Scientist: The target is a DUF4280 domain-containing protein from Negativicutes.

Target sequence: MSSVANGQGEKYVVDGATIQCSAGTSVGKLHLPYSHKATINGKKVLTIQDNQSLACIGCMGQCKNRDQLPPCVPSTNMQWQQGKATVCLGSTPALLSTAIIVCSHGGVIKVVADGQ

Starting binder: QILPLAAPGLPAELSPMGKVLHVDENNPNIVLYRDLDTAKLLIEIPLKDVEEVRIDDKDEYFAFTLKGDRIKIWRVKDRKFLN

Backbone model:
């Protein structure tokens, strides 16, 4: 099964990727409700700016860092921390599978499947 | 230097063969096929009105959707359109 990776084996991340928060009770999904016009086998490629809560970064169950285990509503005000600097959609680096983003509630969110 | 795929709104597809097919951000009447890691230009295709680009898994064919839902197919080994 073929996937698109950089020379170091890091995978480009597409719509439908699986994510996990260190404080979450379940995995979630990455979504891209619009298109940057770049695809891999028809699936939309994400960038480090695709960080909007729920629209892009899906719910990861309940939050263990908050009282009474409320539903996860990611609070993600920063860019993803790892992109392919030389492969940009517009001026924004494409998202790589090694990326992380930190939620304001203290969880570290990782990509656990690139979606390809 | 390795270059960006395209300006916002210009179509691109990345392939498992480590290549990218994209509309040139400097000239939207040209489609480029490049090495994804080095940006080396491999094929240049004059083609306007491109709204979508696709590559098969082995980079044997490119498919282009043009304005008006017209489809053109490029066979890589022959470096020409089939239609």

All structures and mutation effects here are inferred from computed predictions rather than measured.

True or false: the binder variant Pro4Met/Pro11Tyr/Leu36Glu/Arg54Asn is predicted to bind less tightly than the starting design.

Colleague: True, far less tightly. The variant has no reliable placement, so its contacts are unknown. Originally, binder Leu36 rests against target Tyr12 and Val87, and binder Arg54 hydrogen-bonds to target Thr39. A charge on that hydrophobic patch may be costly, but Leu36Glu isn't tested alone.

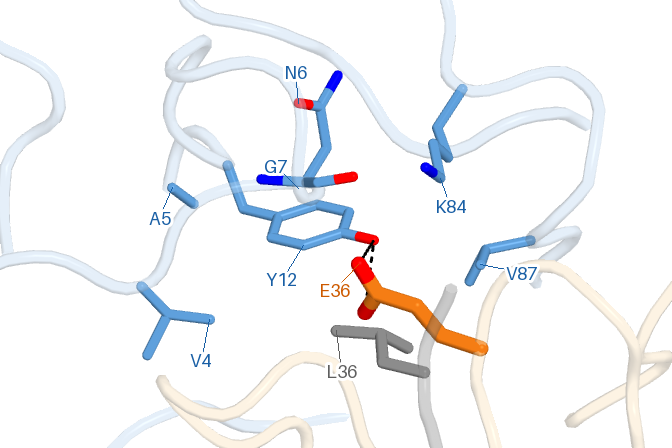
Leu36Glu near target Tyr12, Lys84 and Val87, with the old side chain gray, the new one orange and target residues blue. Throughout, dashed lines are the polar contacts of just the one model drawn; the discussion ignores those that don't recur across predictions.

Scientist: Would Gly9Tyr/Leu36Tyr/Asp37Leu bind better or worse than the starting design?

Colleague: Worse, by prediction. Binder Tyr36 keeps leucine's partners and adds target Val4 and a hydrogen bond to the Ala5 backbone. However, binder Leu37 cannot make aspartate's salt bridge to target Lys84, and binder Leu14 loses target Ile40. Those losses may outweigh the gains.

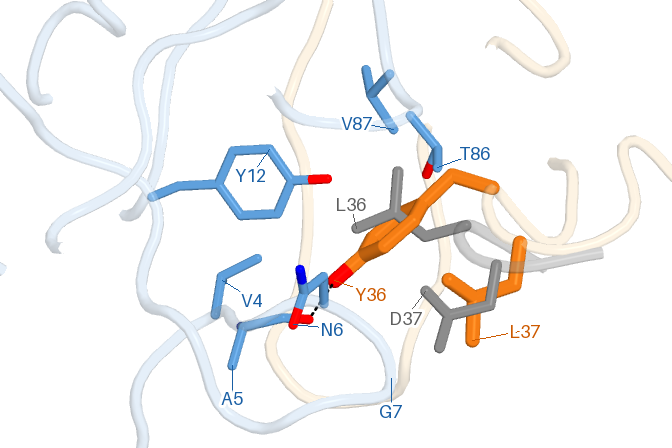
Leu36Tyr/Asp37Leu near target Val4, Ala5, Tyr12 and Val87.

Scientist: Is Pro11Gln/Ala12Asp/Ser15Phe/Leu36Lys expected to keep, gain or lose binding?

Colleague: Likely to lose a great deal, and no dependable arrangement emerges. Binder Ala12 normally pairs its backbone with target Lys37 and Thr39 while nestling against Ala38. Aspartate may fit poorly there, and Leu36Lys again brings charge to a hydrophobic patch.

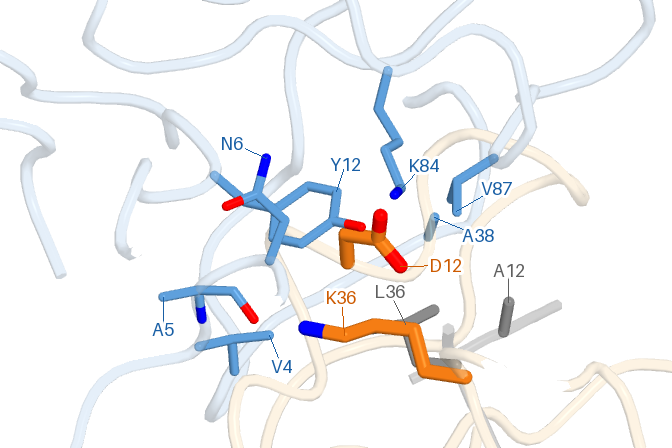
Ala12Asp/Leu36Lys laid onto the earlier design's pose, near target Tyr12, Ala38 and Val87.

Scientist: Should I expect Ala7Glu/Glu51Asp/Arg54Asn to boost binding?

Colleague: No, expect about the same, so the starting design stays. Binder Glu7 settles against target Gly90, and binder Asp51 makes a backbone hydrogen bond to target Lys37. Binder Arg54's bond to target Thr39 disappears, so it is either dispensable or compensated here.

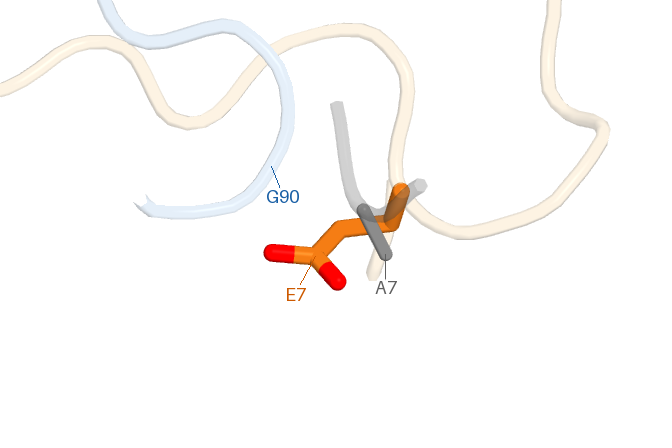
Ala7Glu beside target Gly90.

Scientist: True or false: Ala7Ile/Ala12Arg/Asp37Glu/Arg54Leu weakens predicted binding.

Colleague: True, greatly, and the binder's position becomes uncertain. Arginine may crowd the spot where binder Ala12 meets target Ala38. Leucine also cannot reproduce binder Arg54's side-chain hydrogen bond, so the blame may be shared.

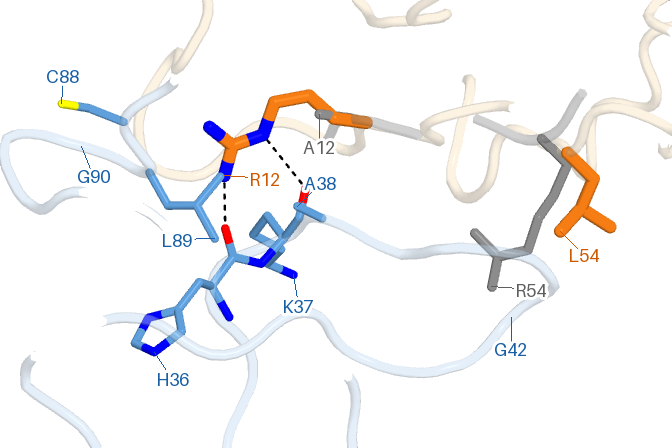
Ala12Arg/Arg54Leu near target Lys37, Ala38 and Gly42.

Scientist: Would Leu3Asn/Glu13Tyr/Pro16Ile/Asp37His bind better or worse?

Colleague: Far worse in the prediction, with no trustworthy complex. Several working residues change together: binder Glu13 hydrogen-bonds to target Thr39 and Asn41, binder Pro16 lies against target Ser2 through Val4, and binder Asp37 pairs with target Lys84. Disturbing any of them could contribute.

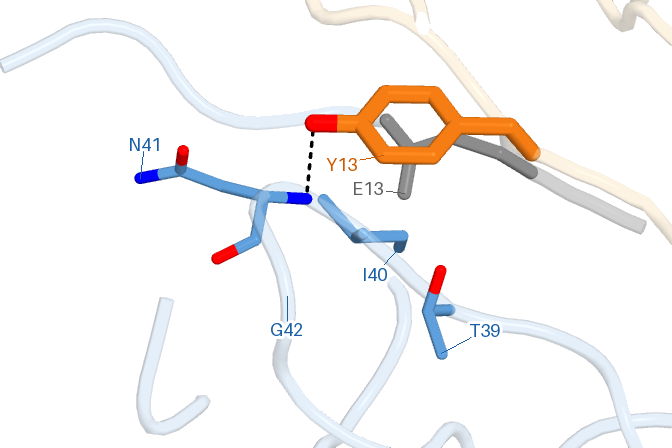
Glu13Tyr near target Thr39, Ile40, Asn41 and Gly42.

Scientist: Is Pro4Asn likely to keep, gain or lose binding?

Colleague: It is predicted to gain, and becomes the best design so far. Binder Asn4 only grazes target Cys88, but its neighbors adjust. Binder Leu5 gains a backbone hydrogen bond with target Gly90, while binder Leu3 takes over its contact with target Val87. Proline restricts the backbone, so removing it probably lets this strand pair more comfortably.

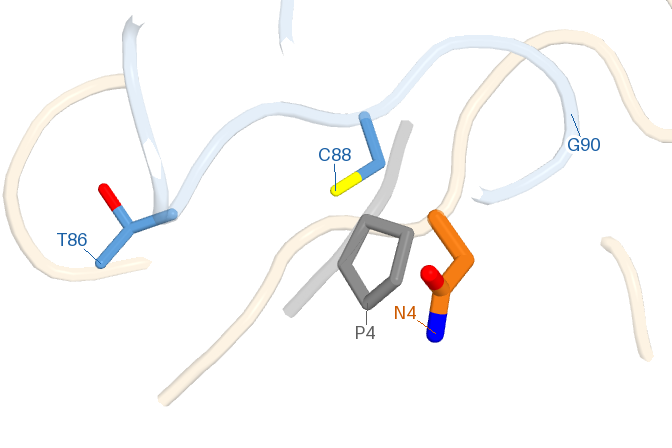
Pro4Asn near target Thr86, Cys88 and Gly90.

Scientist: With Asn4 carried forward, should I expect a boost from Gly9Asn/Ala12Ser/Pro16Phe/Leu36Phe?

Colleague: No, expect a steep decline. Binder Phe16 reaches further, to target Ile40 and Asn41, but binder Ser12 loses target Ala38 and binder Phe36 loses target Tyr12. Binder Leu5's new backbone bond also goes. The added bulk apparently cannot make up for the disturbed fit.

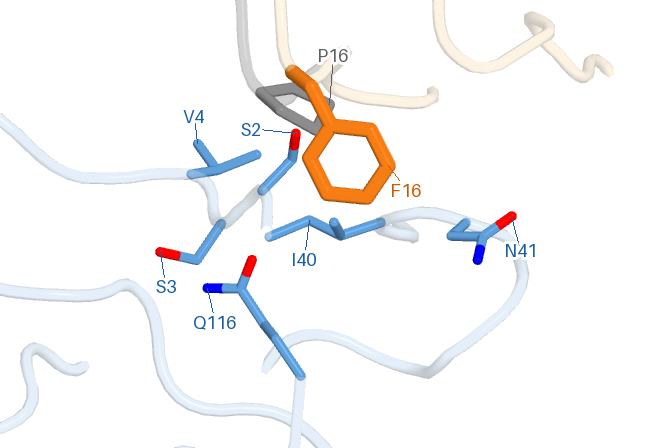
Pro16Phe near target Ser2, Ser3, Val4, Ile40 and Asn41.

Scientist: True or false: Asn4Pro/Asp57Pro/Thr65Ile is modelled to bind less tightly than the best design so far.

Colleague: True. With proline back at position 4, binder Leu5 loses its backbone bond with target Gly90. Binder positions 57 and 65 have little or no target contact either way. This fits the idea that Pro4 hinders strand pairing, though the other mutations could act indirectly.

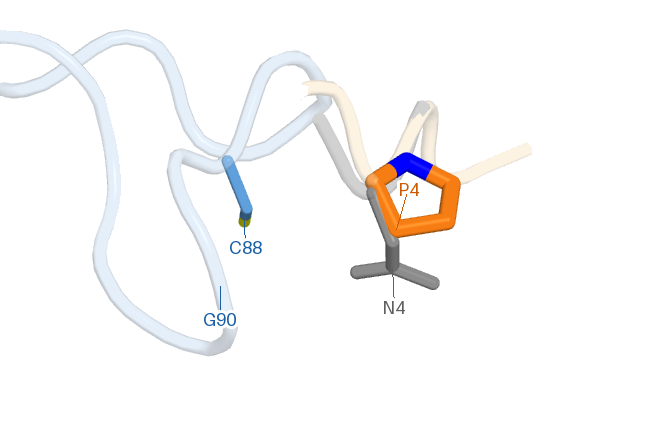
Asn4Pro near target Cys88 and Gly90.

Scientist: Would Leu3Ile/Ala12Ser/Leu14Tyr bind better or worse?

Colleague: Much worse, as computed. Binder Tyr14 retains leucine's contacts with target Val4, Tyr12 and Ile40, adding Val45 and Val87. Yet binder Ile3 loses target Val87, binder Ser12 again loses target Ala38, and binder Leu5 loses its bond to target Gly90. The larger ring may displace the strands, but its effect isn't isolated.

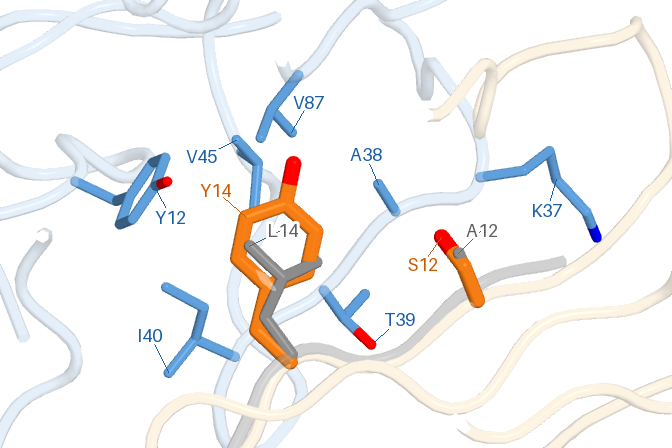
Leu14Tyr/Ala12Ser near target Tyr12, Ala38, Ile40, Val45 and Val87.

Scientist: Is Ala6Thr/Ala7Glu/Asp57Glu expected to keep, gain or lose binding?

Colleague: Expected to gain, and all three mutations carry forward. Where binder Ala6 leans on target Lys37, threonine also meets target His36 and Ala38 and hydrogen-bonds to the His36 and Gly90 backbones. Its methyl and hydroxyl groups suit that mixed role. Binder Glu7 contacts target Gly90, and the longer binder Glu57 bonds to target Ser2's backbone. This step doesn't separate their contributions.

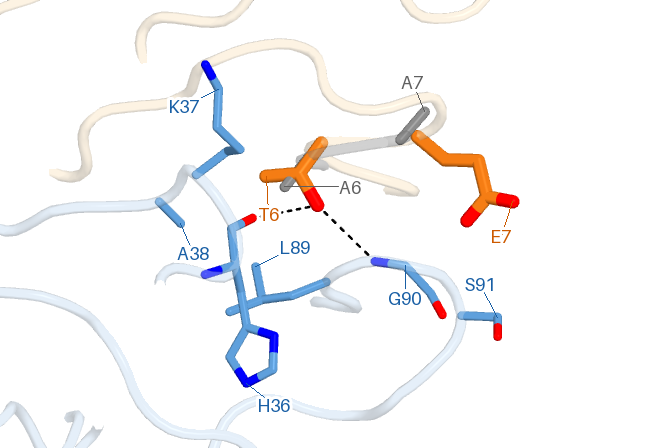
Ala6Thr/Ala7Glu near target His36, Lys37, Ala38 and Gly90.

Scientist: Should I expect Leu3Trp/Ser15Val/Arg54Thr to boost binding?

Colleague: No, expect a large drop. Binder Trp3 keeps its backbone pairing with target Thr86 and Cys88 but loses the side-chain contact with Val87. Binder Thr54 doesn't reach target Thr39, and the hydrogen bonds from binder Leu5 and Glu13 to target Gly90 and Gly42 vanish. Tryptophan may sit awkwardly on this strand.

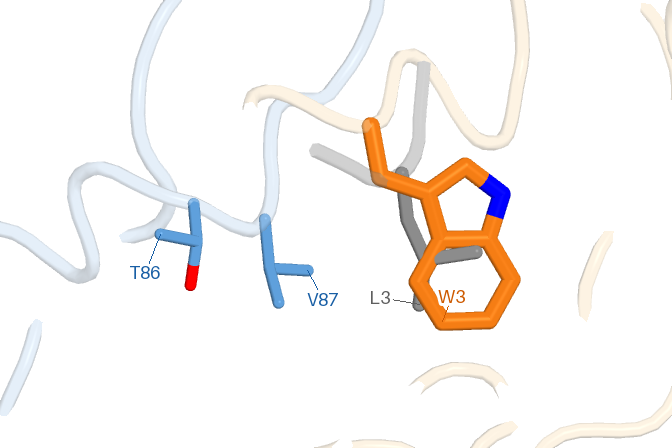
Leu3Trp near target Thr86 and Val87.

Scientist: True or false: Glu13Met/Pro16Gln/Leu36Ile/Arg54Gln lowers predicted affinity.

Colleague: True, sharply. Binder Met13 and Gln54 both give up hydrogen bonds to target Thr39, and binder Ile36 merely brushes target Tyr12 and Val87, suggesting that shape matters there as well as hydrophobicity. Binder Gln16 bonds to target Ser2's backbone but leaves Ser3 and Val4.

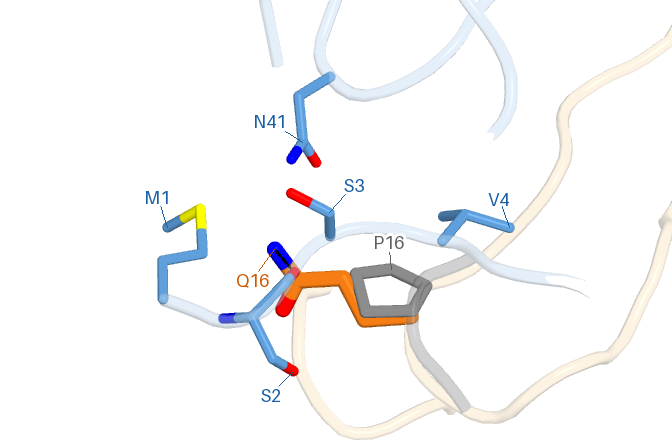
Pro16Gln near target Met1, Ser2, Ser3 and Val4.

Scientist: Would Leu10Tyr/Leu36Tyr/Asp37Gln/Glu57Ser bind better or worse than the best design so far?

Colleague: The prediction is worse. Binder Tyr36 again bonds to target Ala5's backbone, this time losing Tyr12. Neutral binder Gln37 forfeits the salt bridge to target Lys84 and a hydrogen bond to Gly7, while the short binder Ser57 no longer reaches target Ser2. The lost polar links plausibly contribute.

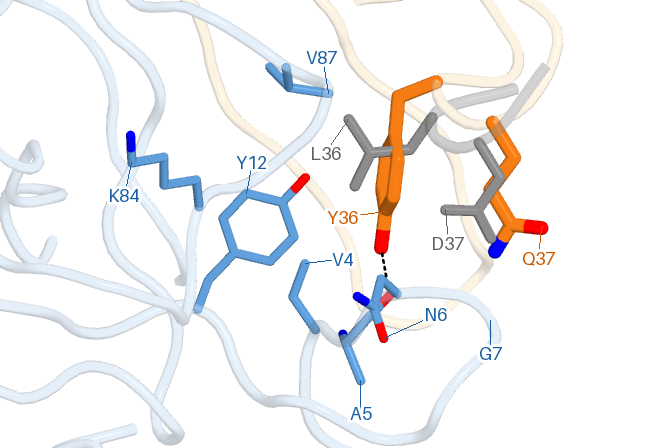
Leu36Tyr/Asp37Gln near target Ala5, Gly7, Tyr12, Lys84 and Val87.

Scientist: Is Lys48Arg predicted to keep, gain or lose binding?

Colleague: Likely to keep it, and the mutation isn't adopted. Both residues are positively charged, and neither consistently touches the target from this binder loop. Binder Glu13 loses its bond to target Gly42 without evident cost.

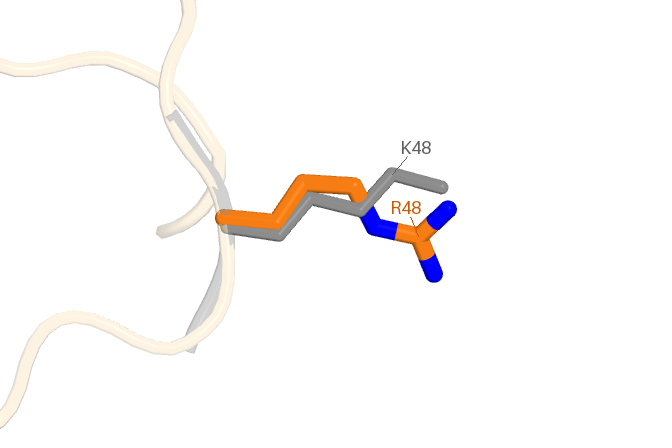
Lys48Arg, with no target residue close enough to be drawn.

Scientist: Should I expect a boost from Asp37Val?

Colleague: No, expect a decline. Binder Asp37 forms a salt bridge with target Lys84 and hydrogen-bonds to the Gly7 backbone. Valine's side chain can do neither and only skims target Asn6. As the sole mutation, it suggests that those polar contacts help in this design.

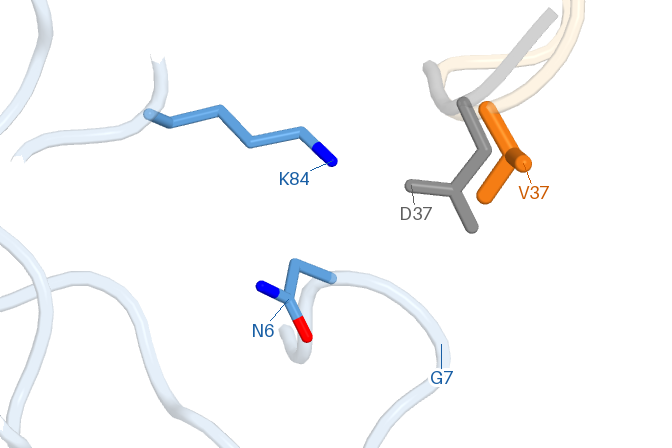
Asp37Val near target Asn6, Gly7 and Lys84.

Scientist: True or false: Ala39Tyr is expected to bind less tightly.

Colleague: True. Binder Ala39 has no lasting target contact, whereas tyrosine presses against target Thr86 and hydrogen-bonds to it. Meanwhile, binder Asp37 loses its salt bridge and binder Leu3 loses target Val87. The ring seems to gain its contact at the expense of more useful ones.

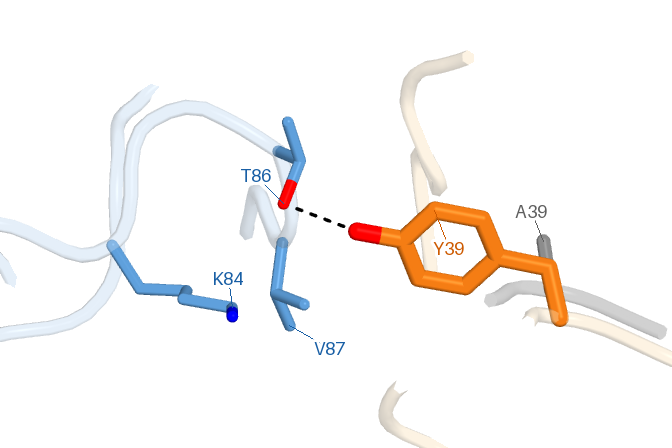
Ala39Tyr near target Lys84, Thr86 and Val87.

Scientist: Would Pro8Gly/Met17Leu/Asp37Val/Leu47Ala bind better or worse?

Colleague: Better, by prediction, so all four mutations are kept. Binder Val37 trades aspartate's polar bonds for packing against target Gly7, and binder Leu5 regains target Val87. Binder positions 8, 17 and 47 make no sustained target contact before or after. Since Asp37Val alone is unfavorable, one or more of them presumably adjusts the binder's shape or flexibility. The contacts don't explain the gain.

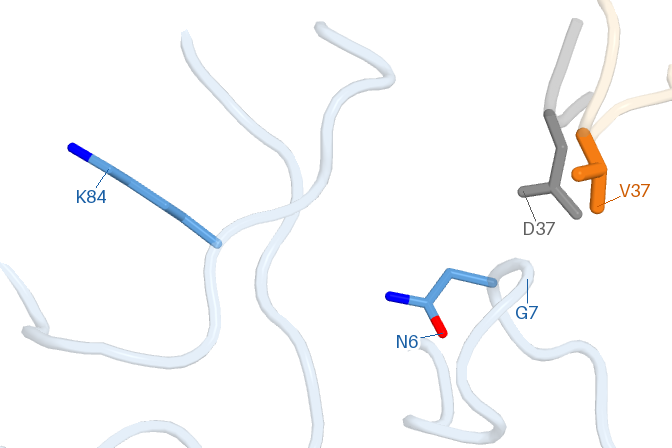
Asp37Val beside target Asn6, Gly7 and Lys84.

Scientist: Which design is best overall?

Colleague: The one carrying Pro4Asn/Ala6Thr/Ala7Glu/Pro8Gly/Met17Leu/Asp37Val/Leu47Ala/Asp57Glu. It is predicted to bind far better than the start, with a confidently modelled interface.

Final binder: QILNLTEGGLPAELSPLGKVLHVDENNPNIVLYRDLVTAKLLIEIPAKDVEEVRIDEKDEYFAFTLKGDRIKIWRVKDRKFLN

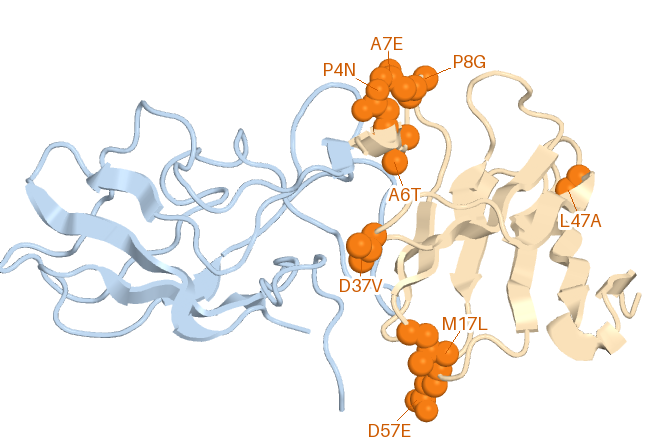
The final complex, with the target pale blue, the binder pale orange and side chains that differ from the start as orange spheres.

Scientist: What does this target want from a binder?

Colleague: The predictions favor backbone pairing along two stretches: binder Leu3 and Leu5 with target Thr86, Cys88 and Gly90, and binder Ala12 and Leu14 with target Lys37 and Thr39. Asparagine serves better than proline at binder position 4.

Around that pairing, they favor leucines at binder positions 5, 14 and 36, covering target Val4, Tyr12, Ile40, Val87 and Leu89, with a small alanine at 12 and proline at 16. Binder Thr6, Glu13 and Arg54 supply hydrogen bonds, although Arg54 can be replaced in at least one combination. Binder position 37 depends on context: aspartate beats valine as a single swap, yet valine belongs to the best combination.

They disfavor tyrosine at binder position 39, and variants with charged or aromatic residues at 36, larger residues at 12, or aromatic rings at 3 or 14. Apart from position 39, those warnings come from grouped mutations and are less certain. A bigger side chain that adds contacts while the existing fit deteriorates repeatedly goes with weaker predicted binding.